# Reading a helical minibinder's interface with an anti-sigma factor antagonist

The target was an anti-sigma factor antagonist, a type of bacterial protein that helps regulate transcription. The site combined helical surface with neighboring loops, offering a mostly nonpolar patch, some hydrogen-bonding groups and an arginine.

Target sequence: MPRDATGTGDTGRDPGPRLTAGVRWRGGTAVVTVTGELDRDTEVLLHTVLTGVLERRPERVVVDCARLTFCDSTGLNLLLATRLEATGAGSRLELAALRPPVDRVFDVTGVVKLFTVHAELPAELAEGESP

Starting binder sequence: MSFAEKKRELNRLLRELQDVEAQAMDYKDRAKASGGAISPEVVKRILEEYEEEAENLEAKIKKALKELREMAQ

Here is the predicted structure of the unmutated complex.
């Protein structure tokens, strides 16, 4: 459900979900791959996924942003709130692979400075099924 | 202007910034694919115009963020 929970429809009726979030595990690390647009209308999907991941108390959560195409203040606030929740749970929340145009949003707002941000998803966390 | 109105302004500016950046990326890709059909000097000037627009939006975003922080006091 959370990975592709929006039920893409596959009927061709609409363009599909505006945000999807897939979770996979590599040891004590959860990798959450976000695809699409993160805003007021879609943030609850990502929040639900991240909360579920943190309940398992990972050593870290890495949000792979390579396919994140839009992020507004609601999305930024969700990520910041989740960072605090992760710390409280003994976890670290990290970001990877911020791309234009979203990376510019993180830079201009100063939010980038509040996270560990990897230029690319670390190789030990990569898997061939997560483009 | 109210906190809610300023937050909507911030989100509009963030959308505009992302749109301008995407347009610049698209233009750059099309100019490269043209194999030099557009002079390098013209390409450079058009990309500079996109960058100036993005910088103007960034200034407005920083101002809006400052105002929102002050309203939250």
């Amino acid at each position: 459900m959370p990975r592709d929970a929006t039920g893409t429809g596959d009927t061709g009726r609409d363009p599909g979900p505006r945000l999807t979030a897939g979770v996979r595990w590599r040891g004590g690390t959860a990798v959450v791959t976000v695809t699409g647009e993160l805003d007021r209308d879609t943030e609850v999907l990502l929040h639900t996924v991240l909360t579920g991941v943190l309940e398992r108390r990972p050593e870290r959560v890495v949000v792979d942003c390579a396919r994140l195409t839009f992020c507004d203040s609601t999305g930024l606030n969700l990520l910041l709130a989740t960072r605090l929740e992760a710390t409280g749970a003994g976890s670290r929340l990290e970001l990877a692979a911020l791309r234009p145009p979203v990376d510019r949003v993180f830079d201009v707002t100063g939010v980038v400075k509040l996270f560990t941000v990897h230029a690319e998803l670390p190789a030990e966390l990569a898997e061939g099924e997560s483009p | 202007m109210s906190f809610a109105e300023k937050k909507r302004e911030l989100n509009r500016l963030l959308r505009e910034l992302q749109d301008v950046e995407a347009q610049a990326m698209d233009y750059k890709d099309r100019a490269k694919a043209s194999g030099g059909a557009i002079s390098p000097e013209v390409v450079k000037r058009i990309l500079e115009e996109y960058e100036e627009e993005a910088e103007n939006l960034e200034a407005k975003i920083k101002k809006a963020l400052k105002e929102l922080r002050e309203m939250a006091q």

Every structure and binding outcome described here came from computation rather than from experiment.

In the starting model, the binder's first helix ran from target residues F70, C71, D72 and S73 across to P100, P101, R104 and V105. Its second helix met the target's R104, V108 and T109. Each candidate was made from the current lead, the best design up to that point, and compared with it.

## The polar contact at target S73

The first candidate carried N11R, and computed binding went down sharply. On the binder's first helix, N11 had rested against target D72 and hydrogen-bonded to both the backbone and the side chain of target S73. With arginine, the binder could not be placed reliably. A positive charge near an aspartate can look attractive, but arginine was probably too long to reproduce the close hydrogen bonds of a short amide.

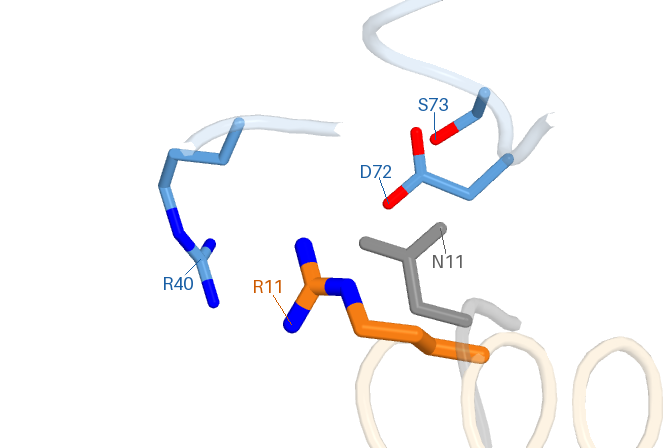
N11R near target R40, D72 and S73, with the old side chain in gray, the new one in orange and target residues in blue. Here and below, any dashes link polar atoms that lie close in one sampled model; only those that persist from model to model count as bonds in the text.

## Around target R104 and V108

E51Y was disfavored by the calculation. The original glutamate, on the binder's second helix, formed a salt bridge with target R104, whereas the tyrosine found no lasting contact with the target. An aromatic ring can stack against arginine, but here a charge pair seems to have been given up with nothing in return.

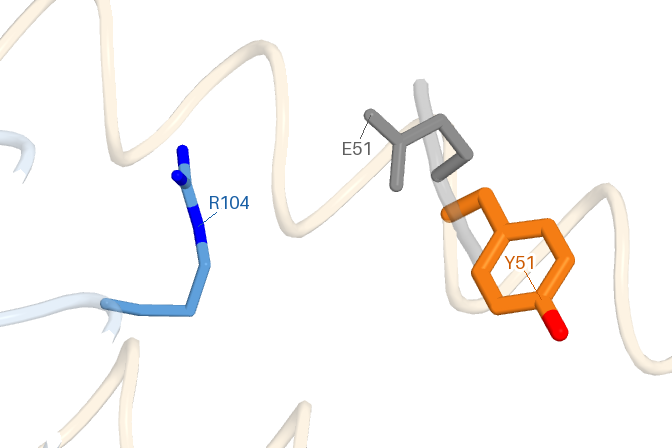
The binder's E51Y mutation, shown with target R104.

With E51Q at the same position, computed binding also fell. The salt bridge gave way to a glancing contact with target R104. Glutamine has nearly the size and shape of glutamate and can still form hydrogen bonds, so this comparison suggested that the negative charge itself mattered.

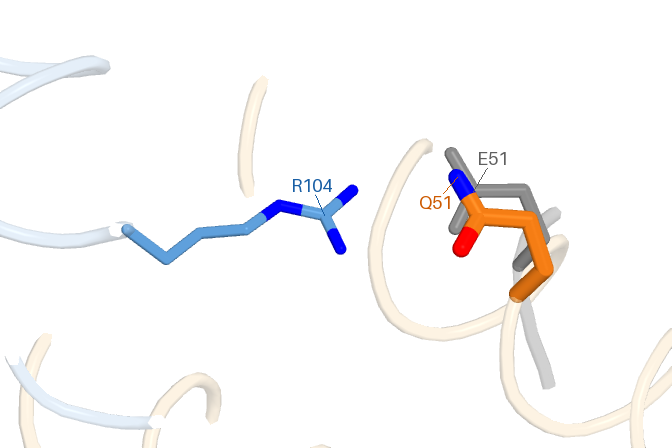
E51Q on the binder beside target R104.

Further along the second helix, I61M was strongly disfavored by the calculation. The binder's I61 had made a hydrophobic contact with target V108, and the methionine variant gave no dependable model of the complex. Both side chains are nonpolar, so shape was the likelier issue: a compact, branched residue may have fitted where a longer, flexible one did not.

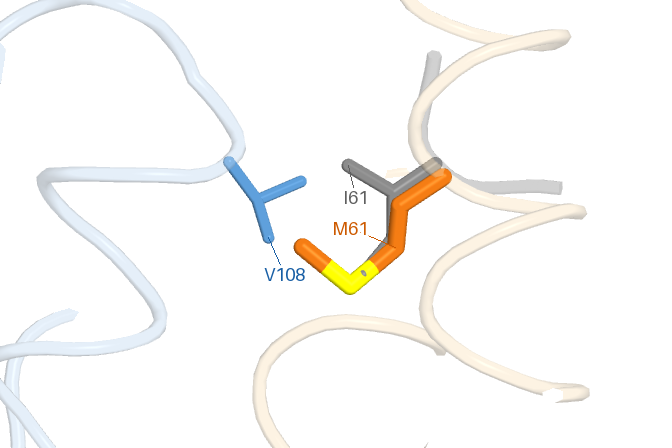
The I61M mutation next to target V108.

E51L brought a large drop in computed binding. Leucine could not replace the salt bridge to target R104, and the binder's position on the target became uncertain. All three uncharged replacements had thus fared worse than glutamate, consistent with a need for the charge. The contacts did not explain why leucine cost the most.

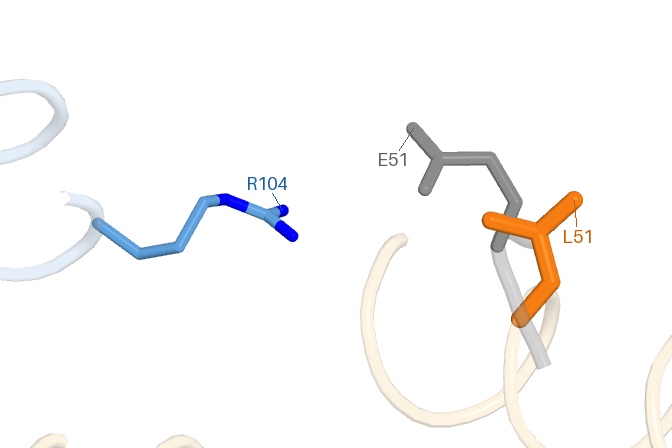
Binder mutation E51L, with target R104 drawn.

On the first helix, the calculation disfavored E21Y. The binder's E21 had lain against target P101 and R104 and formed a salt bridge with the arginine. Tyrosine still touched both residues but lacked that bridge. Elsewhere on the binder, L17 lost contact with target R104, M25 left target P100, and E51 lost its own bridge to R104. The bulky ring may have displaced its neighbors as well as removing a charge.

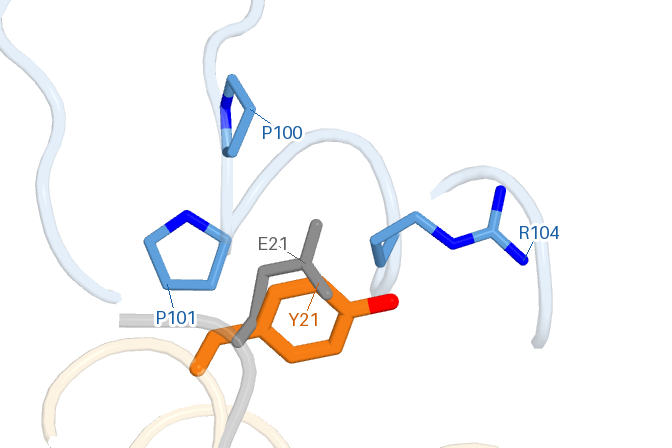
E21Y with target P100, P101 and R104.

E55D left computed binding essentially unchanged. On the binder's second helix, E55 had only grazed target R104, while the aspartate formed a salt bridge with it. That arginine already had acidic partners in binder E21, E51 and E58, so another may have added little. The mutation was not kept, and the starting design remained the current lead.

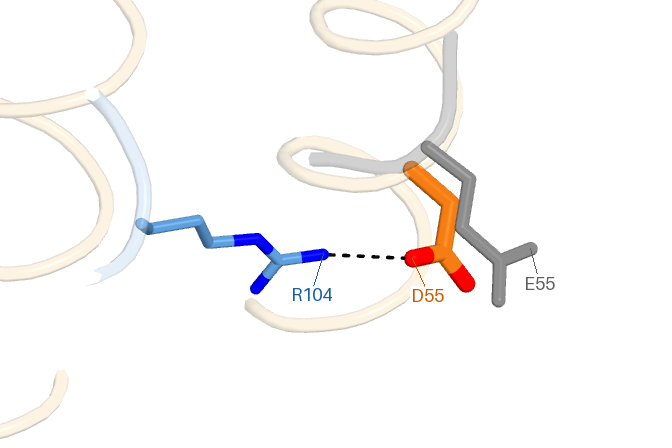
The binder's E55D mutation near target R104.

Computed binding went up with E58D. Binder E58 had leaned against target R104 and V108 while forming a salt bridge to the arginine. Aspartate, shorter by one methylene, kept the bridge and the V108 contact but no longer lay along R104. It may have held the same charge pair with less crowding or less flexibility to lose. This candidate became the current lead.

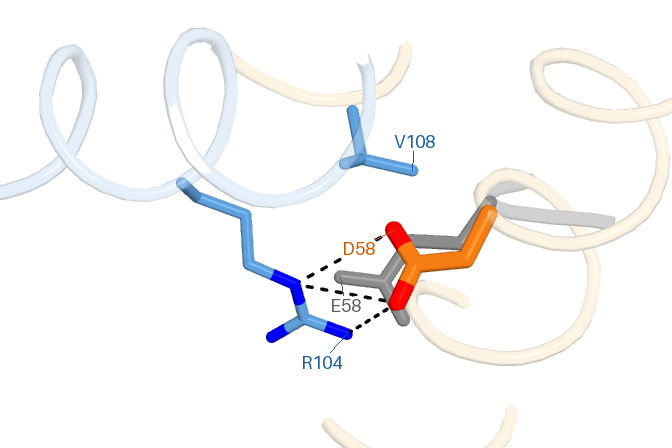
E58D alongside target R104 and V108.

## The first helix and the target's loops

R15F, made on the lead containing D58, was heavily disfavored by the calculation. Both the binder's original arginine and the new phenylalanine sat against target F70, so the contacts alone did not account for the loss. Arginine's charged, flat end can interact well with an aromatic ring while staying comfortable in water, and a second phenyl ring may have been a poor substitute.

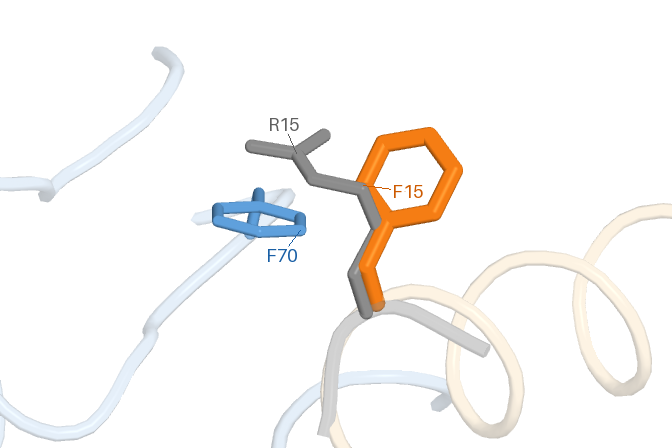
Binder mutation R15F opposite target F70.

The next candidate combined E21Y and I61M, and computed binding fell steeply. In the current lead, binder E21 engaged target P101 and R104 while binder I61 met target V108. With both replaced, no trustworthy bound arrangement emerged. Each mutation had been disfavored alone in the starting design, and pairing them in the presence of D58 brought no rescue.

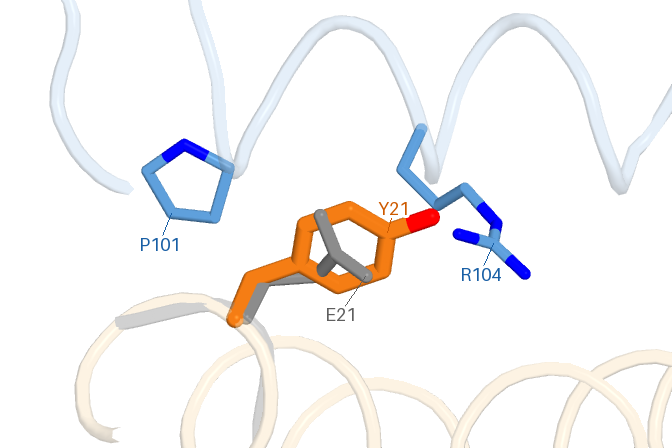
E21Y with target P101 and R104, the variant superimposed on the earlier design's pose.

Another pair, M25E and N56V, was favored by the calculation. At binder position 25, glutamate touched target P100 just as methionine had. Position 56, on the second helix, had no persistent target contact as either asparagine or valine. Glutamate might have suited the rim of the interface, and valine might have acted through the binder's own structure, but neither was tested alone, so neither could take the credit. Both joined D58 in the current lead.

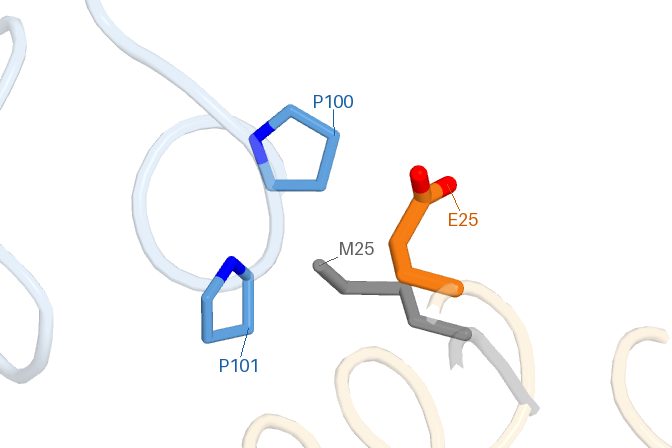
The M25E mutation beside target P100 and P101.

## Along the second helix

V42E raised computed binding. Neither valine nor glutamate at this binder position made a sustained contact with the target, so the contacts offered no explanation. An indirect effect on the helix or on the binder's overall charge was possible. E42 was carried forward with E25, V56 and D58 as the current lead.

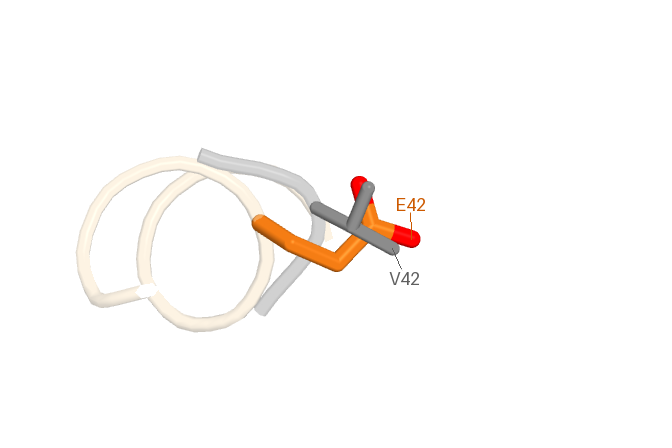
V42E on the binder, with no target residue near enough to be drawn.

With A54Y, computed binding declined. The binder's small alanine had only brushed target R104, and tyrosine made fuller contact with it. Binder L17 also gained a contact with target V105, but the salt bridge from binder D58 to target R104 disappeared. The added packing apparently did not make up for the lost charge pair.

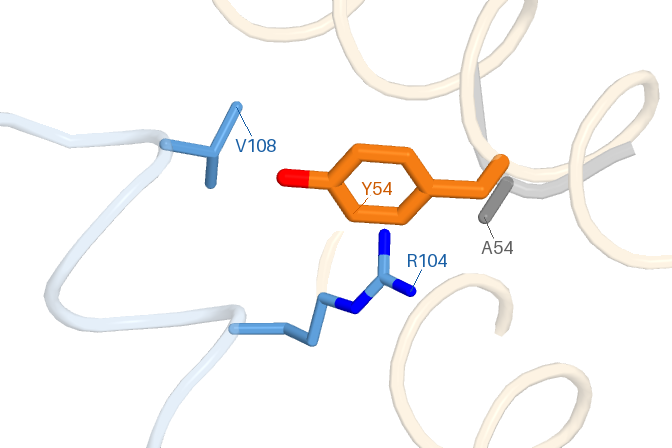
A54Y shown with target R104 and V108.

A54E was likewise disfavored by the calculation. Unlike alanine, the glutamate pressed against target R104 and formed a salt bridge to it, but binder E51 lost its bridge. Both larger residues at position 54 had therefore gained contact with the arginine while an existing partner lost out. Alanine probably served by leaving room for that network, and it stayed.

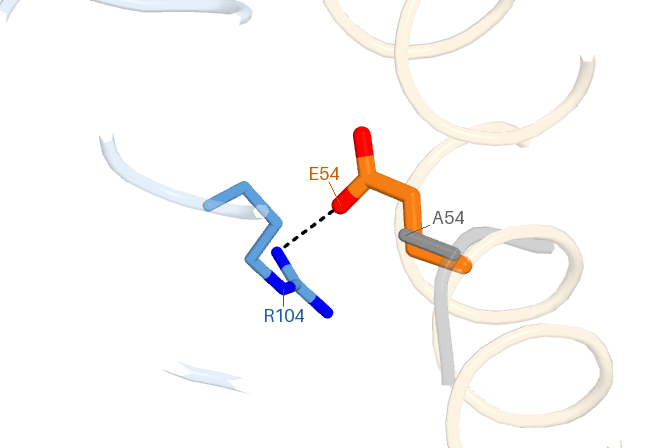
The binder's A54E mutation facing target R104.

## The middle of the interface

Q18L sent computed binding down sharply. On the binder's first helix, Q18 had nestled among target F70, P101 and V105 and hydrogen-bonded to the backbone of target C71. The leucine variant could not be positioned with confidence. Such nonpolar surroundings might seem to invite leucine, but a covered backbone group still needs a hydrogen-bond partner, and the glutamine amide probably helped fix the helix in place.

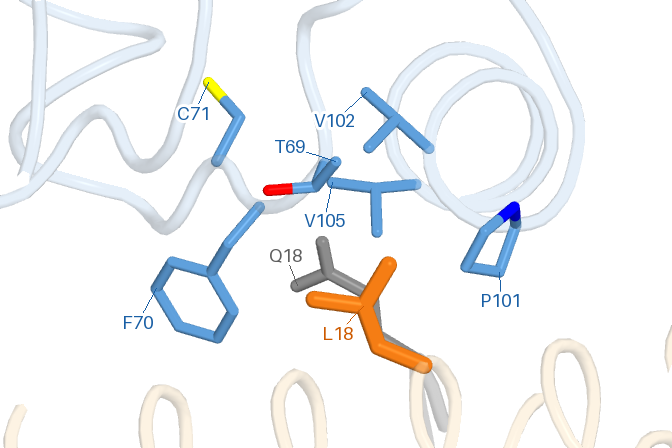
Q18L among target T69, F70, C71, P101, V102 and V105.

On the second helix, I61V made no appreciable difference to computed binding. Valine preserved the contact that isoleucine had made with target V108. Set beside the methionine result, this suggested that binder position 61 could spare a carbon as long as it stayed compact and branched near the backbone. The current lead kept I61.

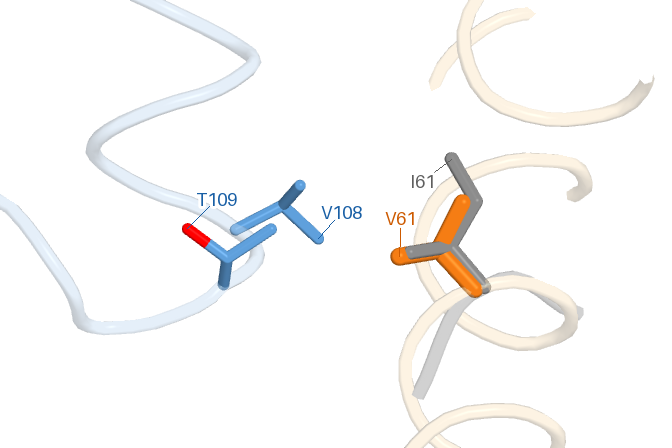
Binder mutation I61V near target V108 and T109.

The calculation strongly disfavored L17W. Leucine at this position on the binder's first helix had rested against target R104, whereas tryptophan left the complex without a well-defined arrangement. The large indole ring was plausibly too much to fit beside an arginine already surrounded by binder side chains.

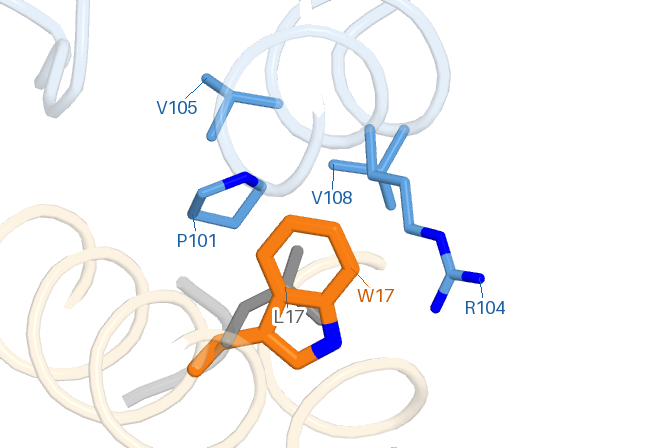
L17W with target P101, R104, V105 and V108.

Computed binding also dropped a long way with L17Y. Tyrosine kept leucine's contact with target R104 and reached target V105 too, but binder E51 and D58 both lost their salt bridges to the arginine. A close approach of like charges, between binder E21 and target D103, also vanished, evidently without making up the difference. Together, the two aromatic replacements suggested that extra bulk here disturbed the arrangement around R104.

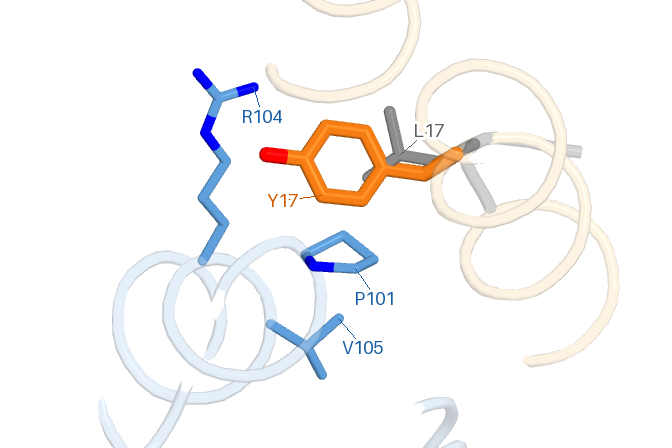
L17Y with target P101, R104 and V105, the old binder superimposed on the new pose.

## The whole interface

The best design overall carried M25E, V42E, N56V and E58D. Its computed binding was far above that of the starting design, and its interface was predicted with confidence.

Final binder sequence: MSFAEKKRELNRLLRELQDVEAQAEDYKDRAKASGGAISPEEVKRILEEYEEEAEVLDAKIKKALKELREMAQ

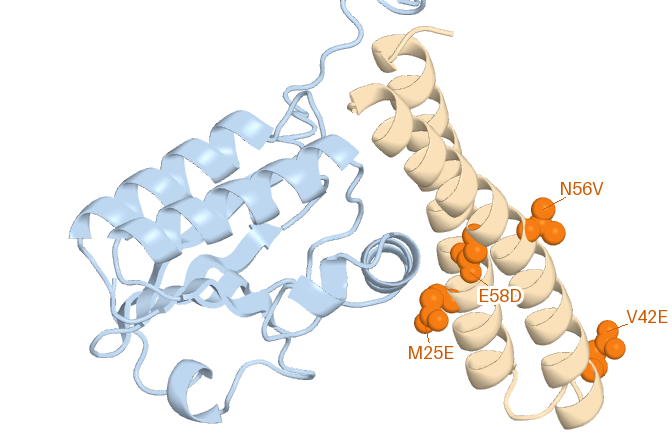
The final complex, with the target in pale blue, the binder in pale orange and side chains that differ from the start as orange spheres.

On the binder's first helix, the predictions favored amides at N11 and Q18, which hydrogen-bonded to target S73 and the C71 backbone, respectively. They preferred arginine to phenylalanine at binder position 15, against target F70. Binder L14 covered target D72, S73 and V105, although it was never varied.

Around target R104, the predictions favored an acidic set of binder residues: glutamate at 21 and 51 and the shorter aspartate at 58, with leucine at 17 and alanine at 54 apparently leaving them room. Against target V108, binder position 61 did about equally well with isoleucine or valine. Binder K62 and L65, also untested, extended that contact across target V108 and T109. The E25 and V56 pair and E42 were favored as well, for reasons the contacts did not reveal.

By these predictions, the changes to avoid were arginine or leucine in place of the amides at binder positions 11 and 18, respectively, loss of charge at 21 or 51, aromatic rings at 15 or 17, larger residues at 54, and methionine at 61. Above all, a new contact near target R104 was disfavored whenever it came with the loss of a salt bridge already there.